The target, an RNA methyltransferase from Bacteroidales: MPLTNNDRKLYADLDRAKTRREHGLFMAEGTKCVLDTIGHFEVRSLCATDKWLAIHGHEIPHQVEIITVKRNELERMSHLSTAPEVVAIYRIPQYTIDTEMLSPGITLLLDRVQDPGNLGTIIRIADWYGVRQIICSPDTTDVWGPKVVQSTMGAISRVKCHYTPLPDFISEHRGIPVYGTFLDGDNIYSCRLTETAMIVMGNEGQGISPEVEQAVSRRLLIPSYPPGAPTSESLNVGMATAITLSEFRRNLLE

The starting design, a 66-residue minibinder: MRFTRRERQAASIRFLRAVLALLAQAIADLREDGQGDGEYTRQYREQAEEFERYIEGRREYWERQQ

The site is mostly helical. Its middle offers nonpolar surface at target I125, W128, Y129, M239, A242 and I243, beside the polar N118, T121 and R124. Toward one end lie target K32, L80, K147 and Q150, and toward the other Y189, Y225 and R250. The binder lays two helices across this surface.

Every structure and binding outcome here comes from prediction, with nothing measured. Each design makes one substitution in the working design, the best so far, and is compared with it.

F15->Y, in the binder's first helix, is predicted to be tolerated. Tyrosine keeps the backbone hydrogen bond to target Y129 and the contacts with S246, R249, R250 and L253, and also leans against Y129. The hydroxyl seems to fit without adding much, so F15 stays.

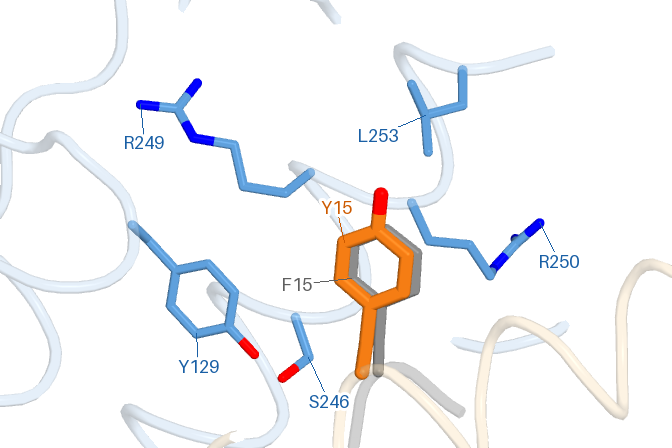
F15->Y near target Y129, S246, R249, R250 and L253, with the old side chain gray, the new one orange and target residues blue. These views use one predicted model apiece and draw its polar contacts as dashes; a bond that most other predictions lack is treated as absent in the text.

One turn along, V19->I scores level with the working design. Both side chains are branched and nonpolar, and both rest against target Y129 and A242. The added carbon finds no new partner, which may be why little changes.

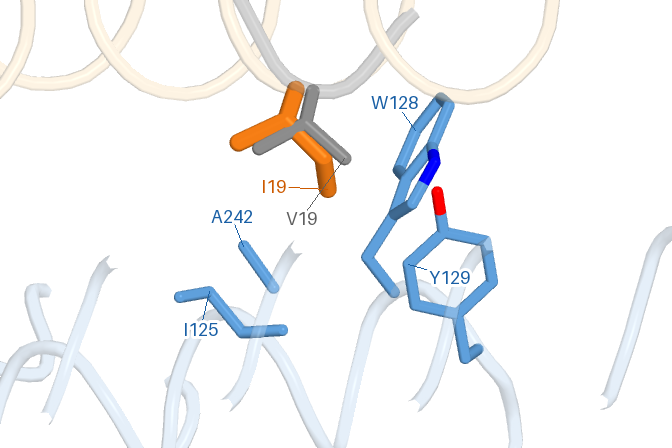
V19->I with target I125, W128, Y129 and A242.

With M1->K, at the binder's amino terminus, predicted affinity is about the same. Methionine only grazes target E254, as does lysine. Opposite charges could attract here, but no salt bridge forms from this loop position.

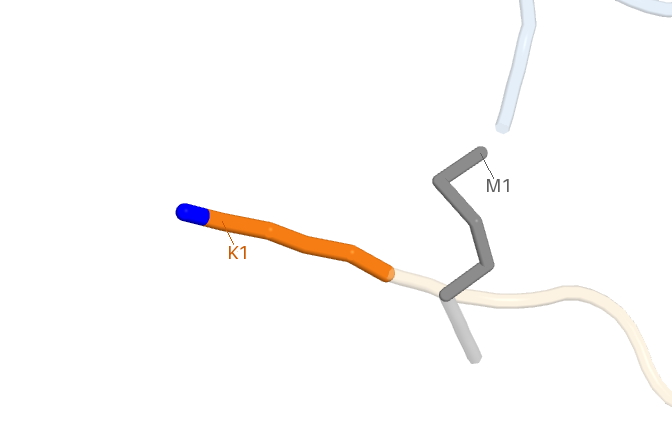
M1->K, with the old binder laid onto the new pose and no target residue near enough to draw.

D29->E, late in the first helix, is predicted to be neutral. Glutamate keeps the contact with target K32 and, being one carbon longer, reaches a salt bridge with target R124. Charged groups give up water to pair, which may offset the attraction. D29 is retained.

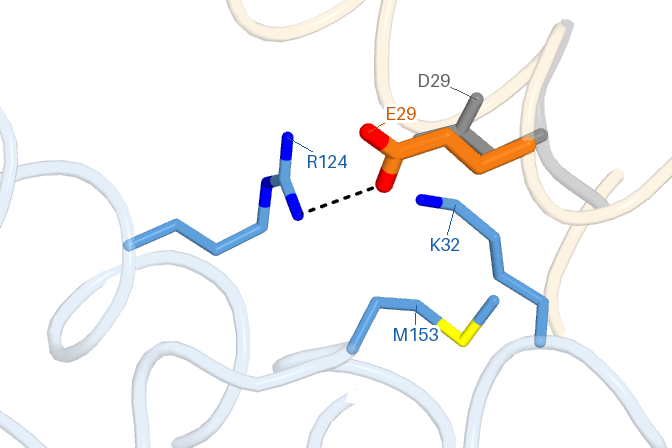
D29->E beside target K32, R124 and M153.

F3->E, in the binder's opening loop, leaves predicted binding much as it was. The ring lies against target E254, whereas glutamate has no lasting partner. Binder S12 also loses its hydrogen bond to target E247. Neither interaction appears essential.

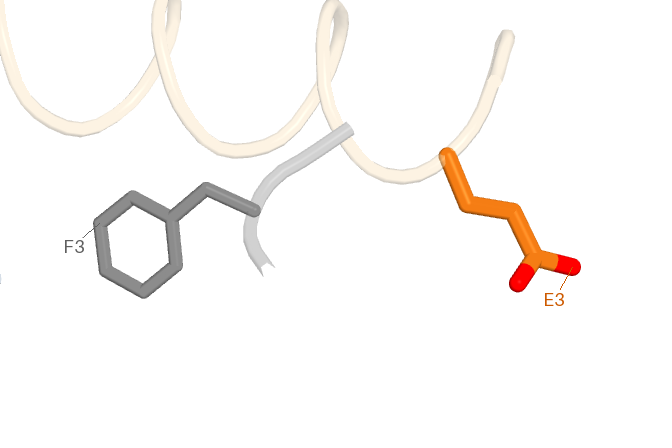
F3->E, with the old binder overlaid on the new pose and no target residue within drawing range.

L22->F, midway along the first helix, is predicted to weaken binding. Leucine fits against target R124, I125 and W128, while phenylalanine keeps R124 and W128 but misses I125. A flat phenyl ring may match this surface less well than a branched chain, although the contacts alone do not establish the cause. L22 stays.

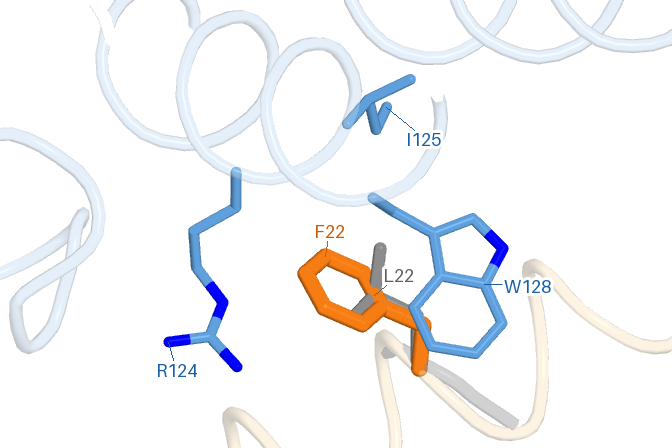
L22->F against target R124, I125 and W128.

F15->A scores about the same as the working design. The ring spans target S246, R249, R250 and L253, whereas alanine merely brushes Y129 and S246. The contacts do not explain why so large a removal is tolerated. Evidently a residue can touch a broad surface without the prediction depending on it.

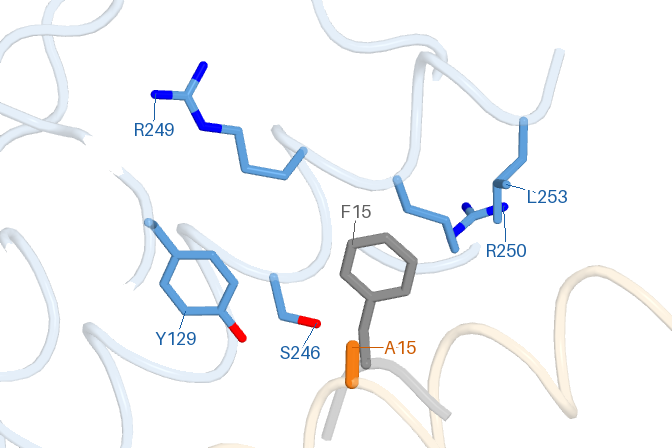
F15->A with target Y129, S246, R249, R250 and L253.

Early in the second helix, Y40->W makes no clear difference to predicted affinity. Tryptophan meets the same target residues as tyrosine: L80, K147 and Q150. There seems to be room for a larger ring, but no reward for it.

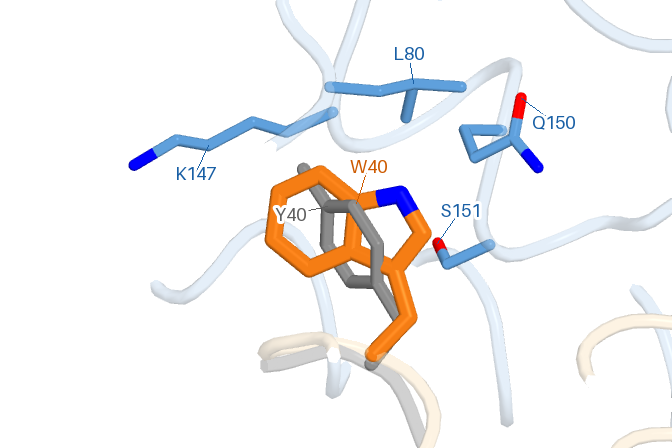
Y40->W among target L80, K147, Q150 and S151.

Y61->H, near the end of that helix, is predicted to be tolerated. Either ring sits against Y225 and P227 in a target loop. Flat rings commonly pair with tyrosine and proline, and the smaller histidine apparently serves about as well.

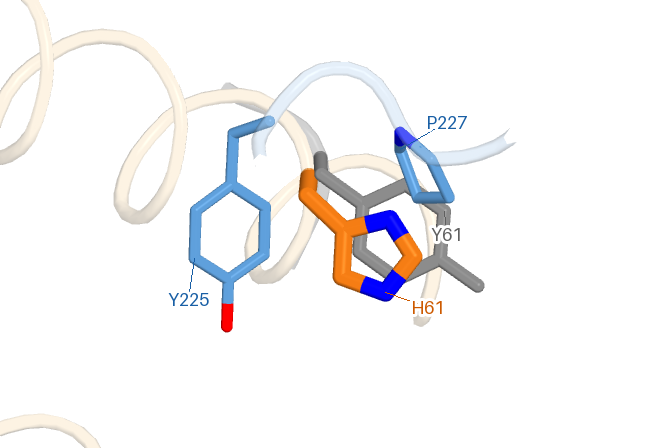
Y61->H next to target Y225 and P227.

Q47->E, in the middle of the second helix, is predicted to be damaging. Both residues hydrogen bond to target T121, but glutamate loses the contact with target M239, and binder E50 loses its hydrogen bond to the backbone of target N236. The shape hardly changes, yet a neutral amide that can donate hydrogen bonds becomes a charged group that only accepts them. A plausible cost is placing that charge in the interface without a positive partner. Q47 is kept.

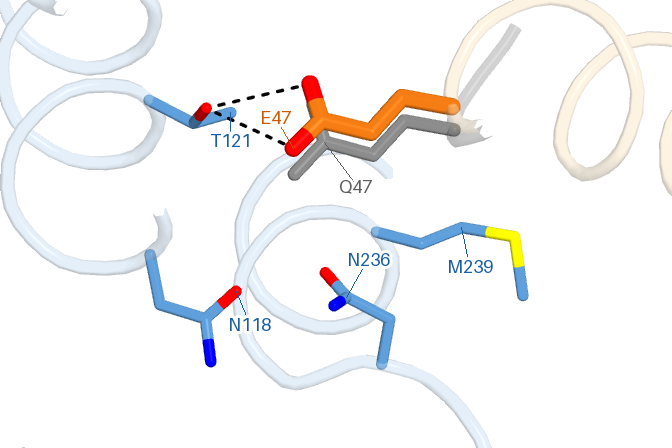
Q47->E with target N118, T121, N236 and M239.

Predicted affinity holds steady with R8->I, early in the first helix. Arginine sits near the like charge of target R250, while isoleucine only skims R250 and E254. Removing the apparent repulsion brings no benefit, perhaps because water already screens it. The starting sequence is still the working design.

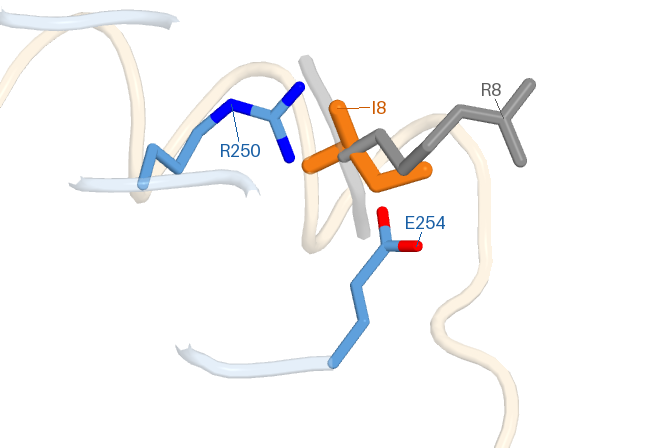
R8->I near target R250 and E254.

R58->M, in the second helix, is predicted to strengthen binding. Arginine lies against target Y189 and Y225 and hydrogen bonds to Y225. Methionine gives up that bond but stays against both rings, and nearby binder Y54 loses its hold on target Y189. The likely reason for the gain is that a flexible, uncharged, sulfur-containing chain suits this aromatic patch better.

Elsewhere, binder V19 meets target I125 and binder E39 forms a salt bridge with target K147, but both contacts also appear in designs that bring no improvement. M58 is carried into the working design.

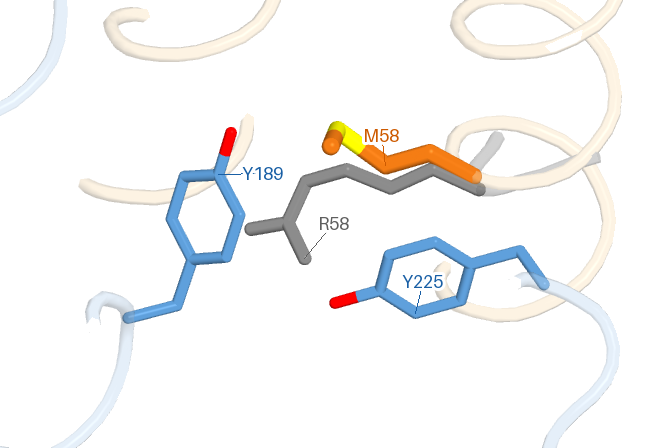
R58->M against target Y189 and Y225.

D33->E, at the end of the first helix, scores on a par with this new working design. Both acids touch target G30 and T31 and hydrogen bond to the backbone of T31 and K32, though glutamate no longer rests against K32. Either length seems able to present a carboxylate to that backbone, and D33 remains.

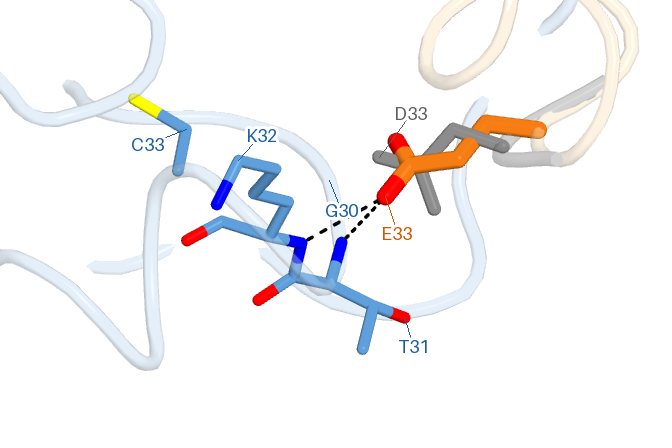
D33->E with target G30, T31, K32 and C33.

F3->L has little predicted effect. In the working design the ring now touches target L253 as well as E254, and leucine keeps only E254. The nonpolar contact with L253 therefore seems to count for little.

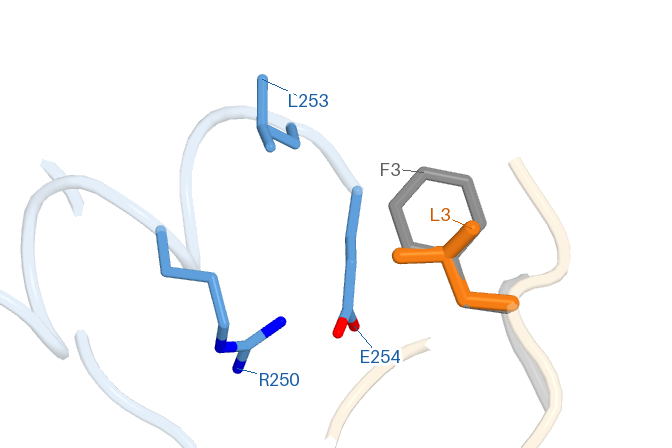
F3->L near target R250, L253 and E254.

At the same position, F3->Y is predicted to be tolerated. Tyrosine likewise keeps target E254 and loses L253. Acidic, aliphatic and aromatic replacements all leave the outcome unchanged, suggesting that this loop residue bears little of the interface. F3 stays.

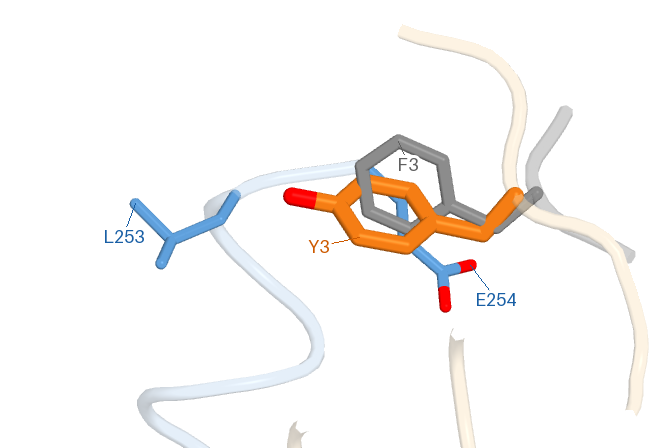
F3->Y beside target L253 and E254.

With Y40->V, predicted affinity increases. Tyrosine contacts target L80, K147 and Q150, while valine trades L80 for S151. Other binder residues gain too: L30 meets target Q150, Q47 hydrogen bonds to target N118, and E50 regains its bond to the backbone of target N236. Binder D33, however, stops resting against target K32.

Since tryptophan was neutral here in the starting sequence, a reasonable inference is that a compact side chain lets the helices settle against the target in a way neither ring allows. V40 joins M58 in the working design.

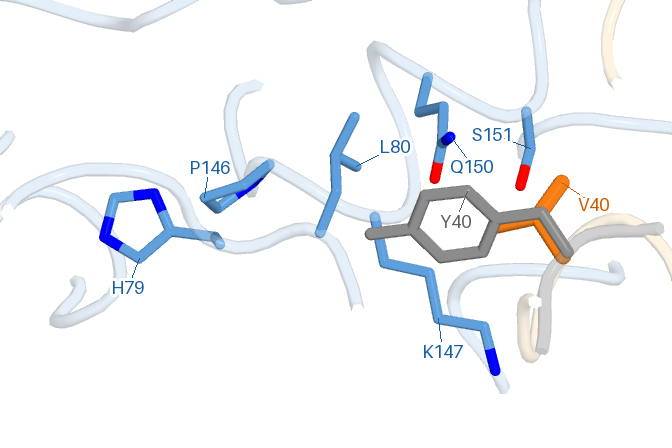
Y40->V among target L80, K147, Q150, S151 and their neighbors.

L22->W scores neither clearly above nor below the working design. Tryptophan stays against target R124 and W128, loses I125, and adds a hydrogen bond to the R124 backbone. Binder V19 comes away from target I125 and A242. Phenylalanine also lost I125, so neither that loss nor bulk alone explains its penalty. The indole NH, which phenylalanine lacks, may compensate, though the two rings are tested in different working designs. L22 is retained.

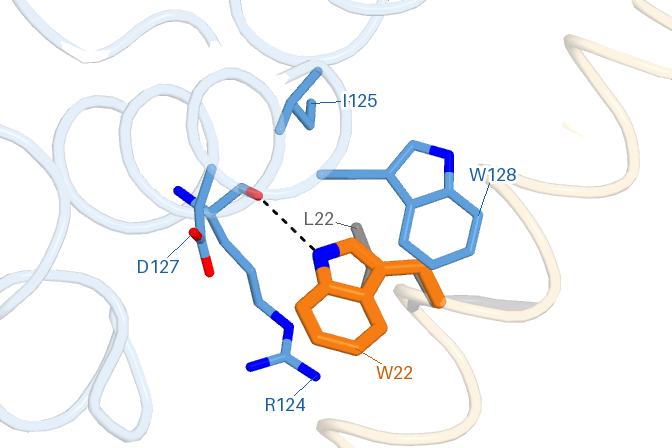
L22->W with target R124, I125, D127 and W128.

D33->E, now made alongside V40 and M58, again leaves predicted affinity about unchanged. Aspartate here hydrogen bonds to the backbone of target T31, and glutamate reaches that of K32 as well. The adjoining binder loop gains hydrogen bonds to target S81 and T82, while binder A26 leaves target R124. The extra polar contacts bring no evident net gain, and D33 stays.

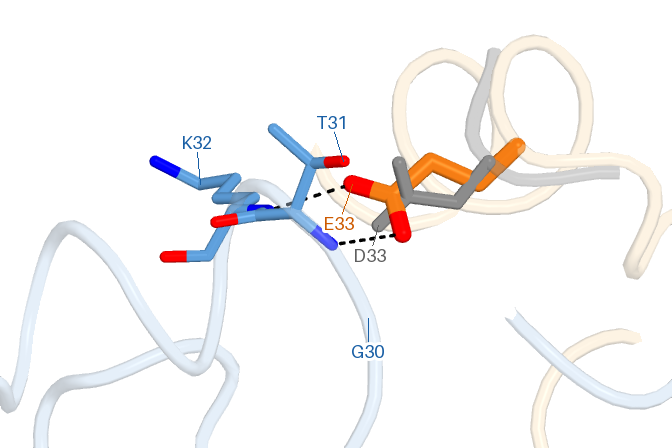
D33->E beside target G30, T31 and K32.

The best design overall carries Y40->V and R58->M and scores far above the start, with a confidently predicted interface.

Its sequence: MRFTRRERQAASIRFLRAVLALLAQAIADLREDGQGDGEVTRQYREQAEEFERYIEGMREYWERQQ

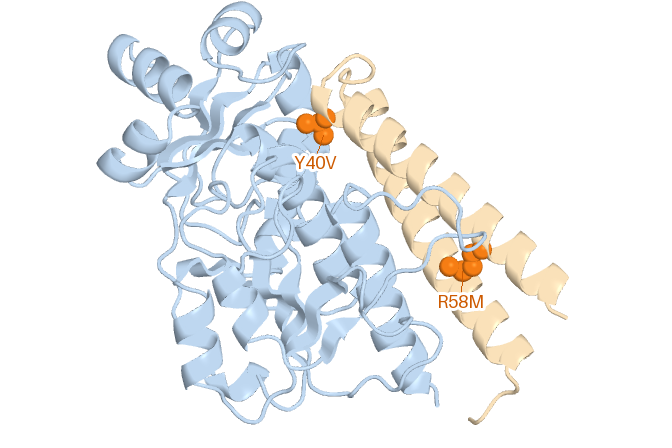
The whole final complex, with the target pale blue, the binder pale orange and the side chains that differ from the start as orange spheres.

Against this target, the predictions favor two helices with a nonpolar center. Binder L16, V19, L22, L23 and F51 cover the surface formed by target I125, W128, Y129, M239, A242 and I243. Of these, only positions 19 and 22 are varied, so the roles of the others rest on modelled contacts alone. Position 19 accepts valine or isoleucine, and position 22 leucine or tryptophan.

The clearest preferences lie along the second helix: a compact valine at 40 against target K147, Q150 and S151, a neutral amide at 47 beside target N118 and T121, and an uncharged methionine at 58 against target Y189 and Y225. Either acid serves at binder positions 29 and 33, while positions 1, 3, 8, 15 and 61 tolerate the replacements tried. The predictions favor avoiding phenylalanine at 22 and glutamate at 47, and passing over a large ring at 40 or arginine at 58.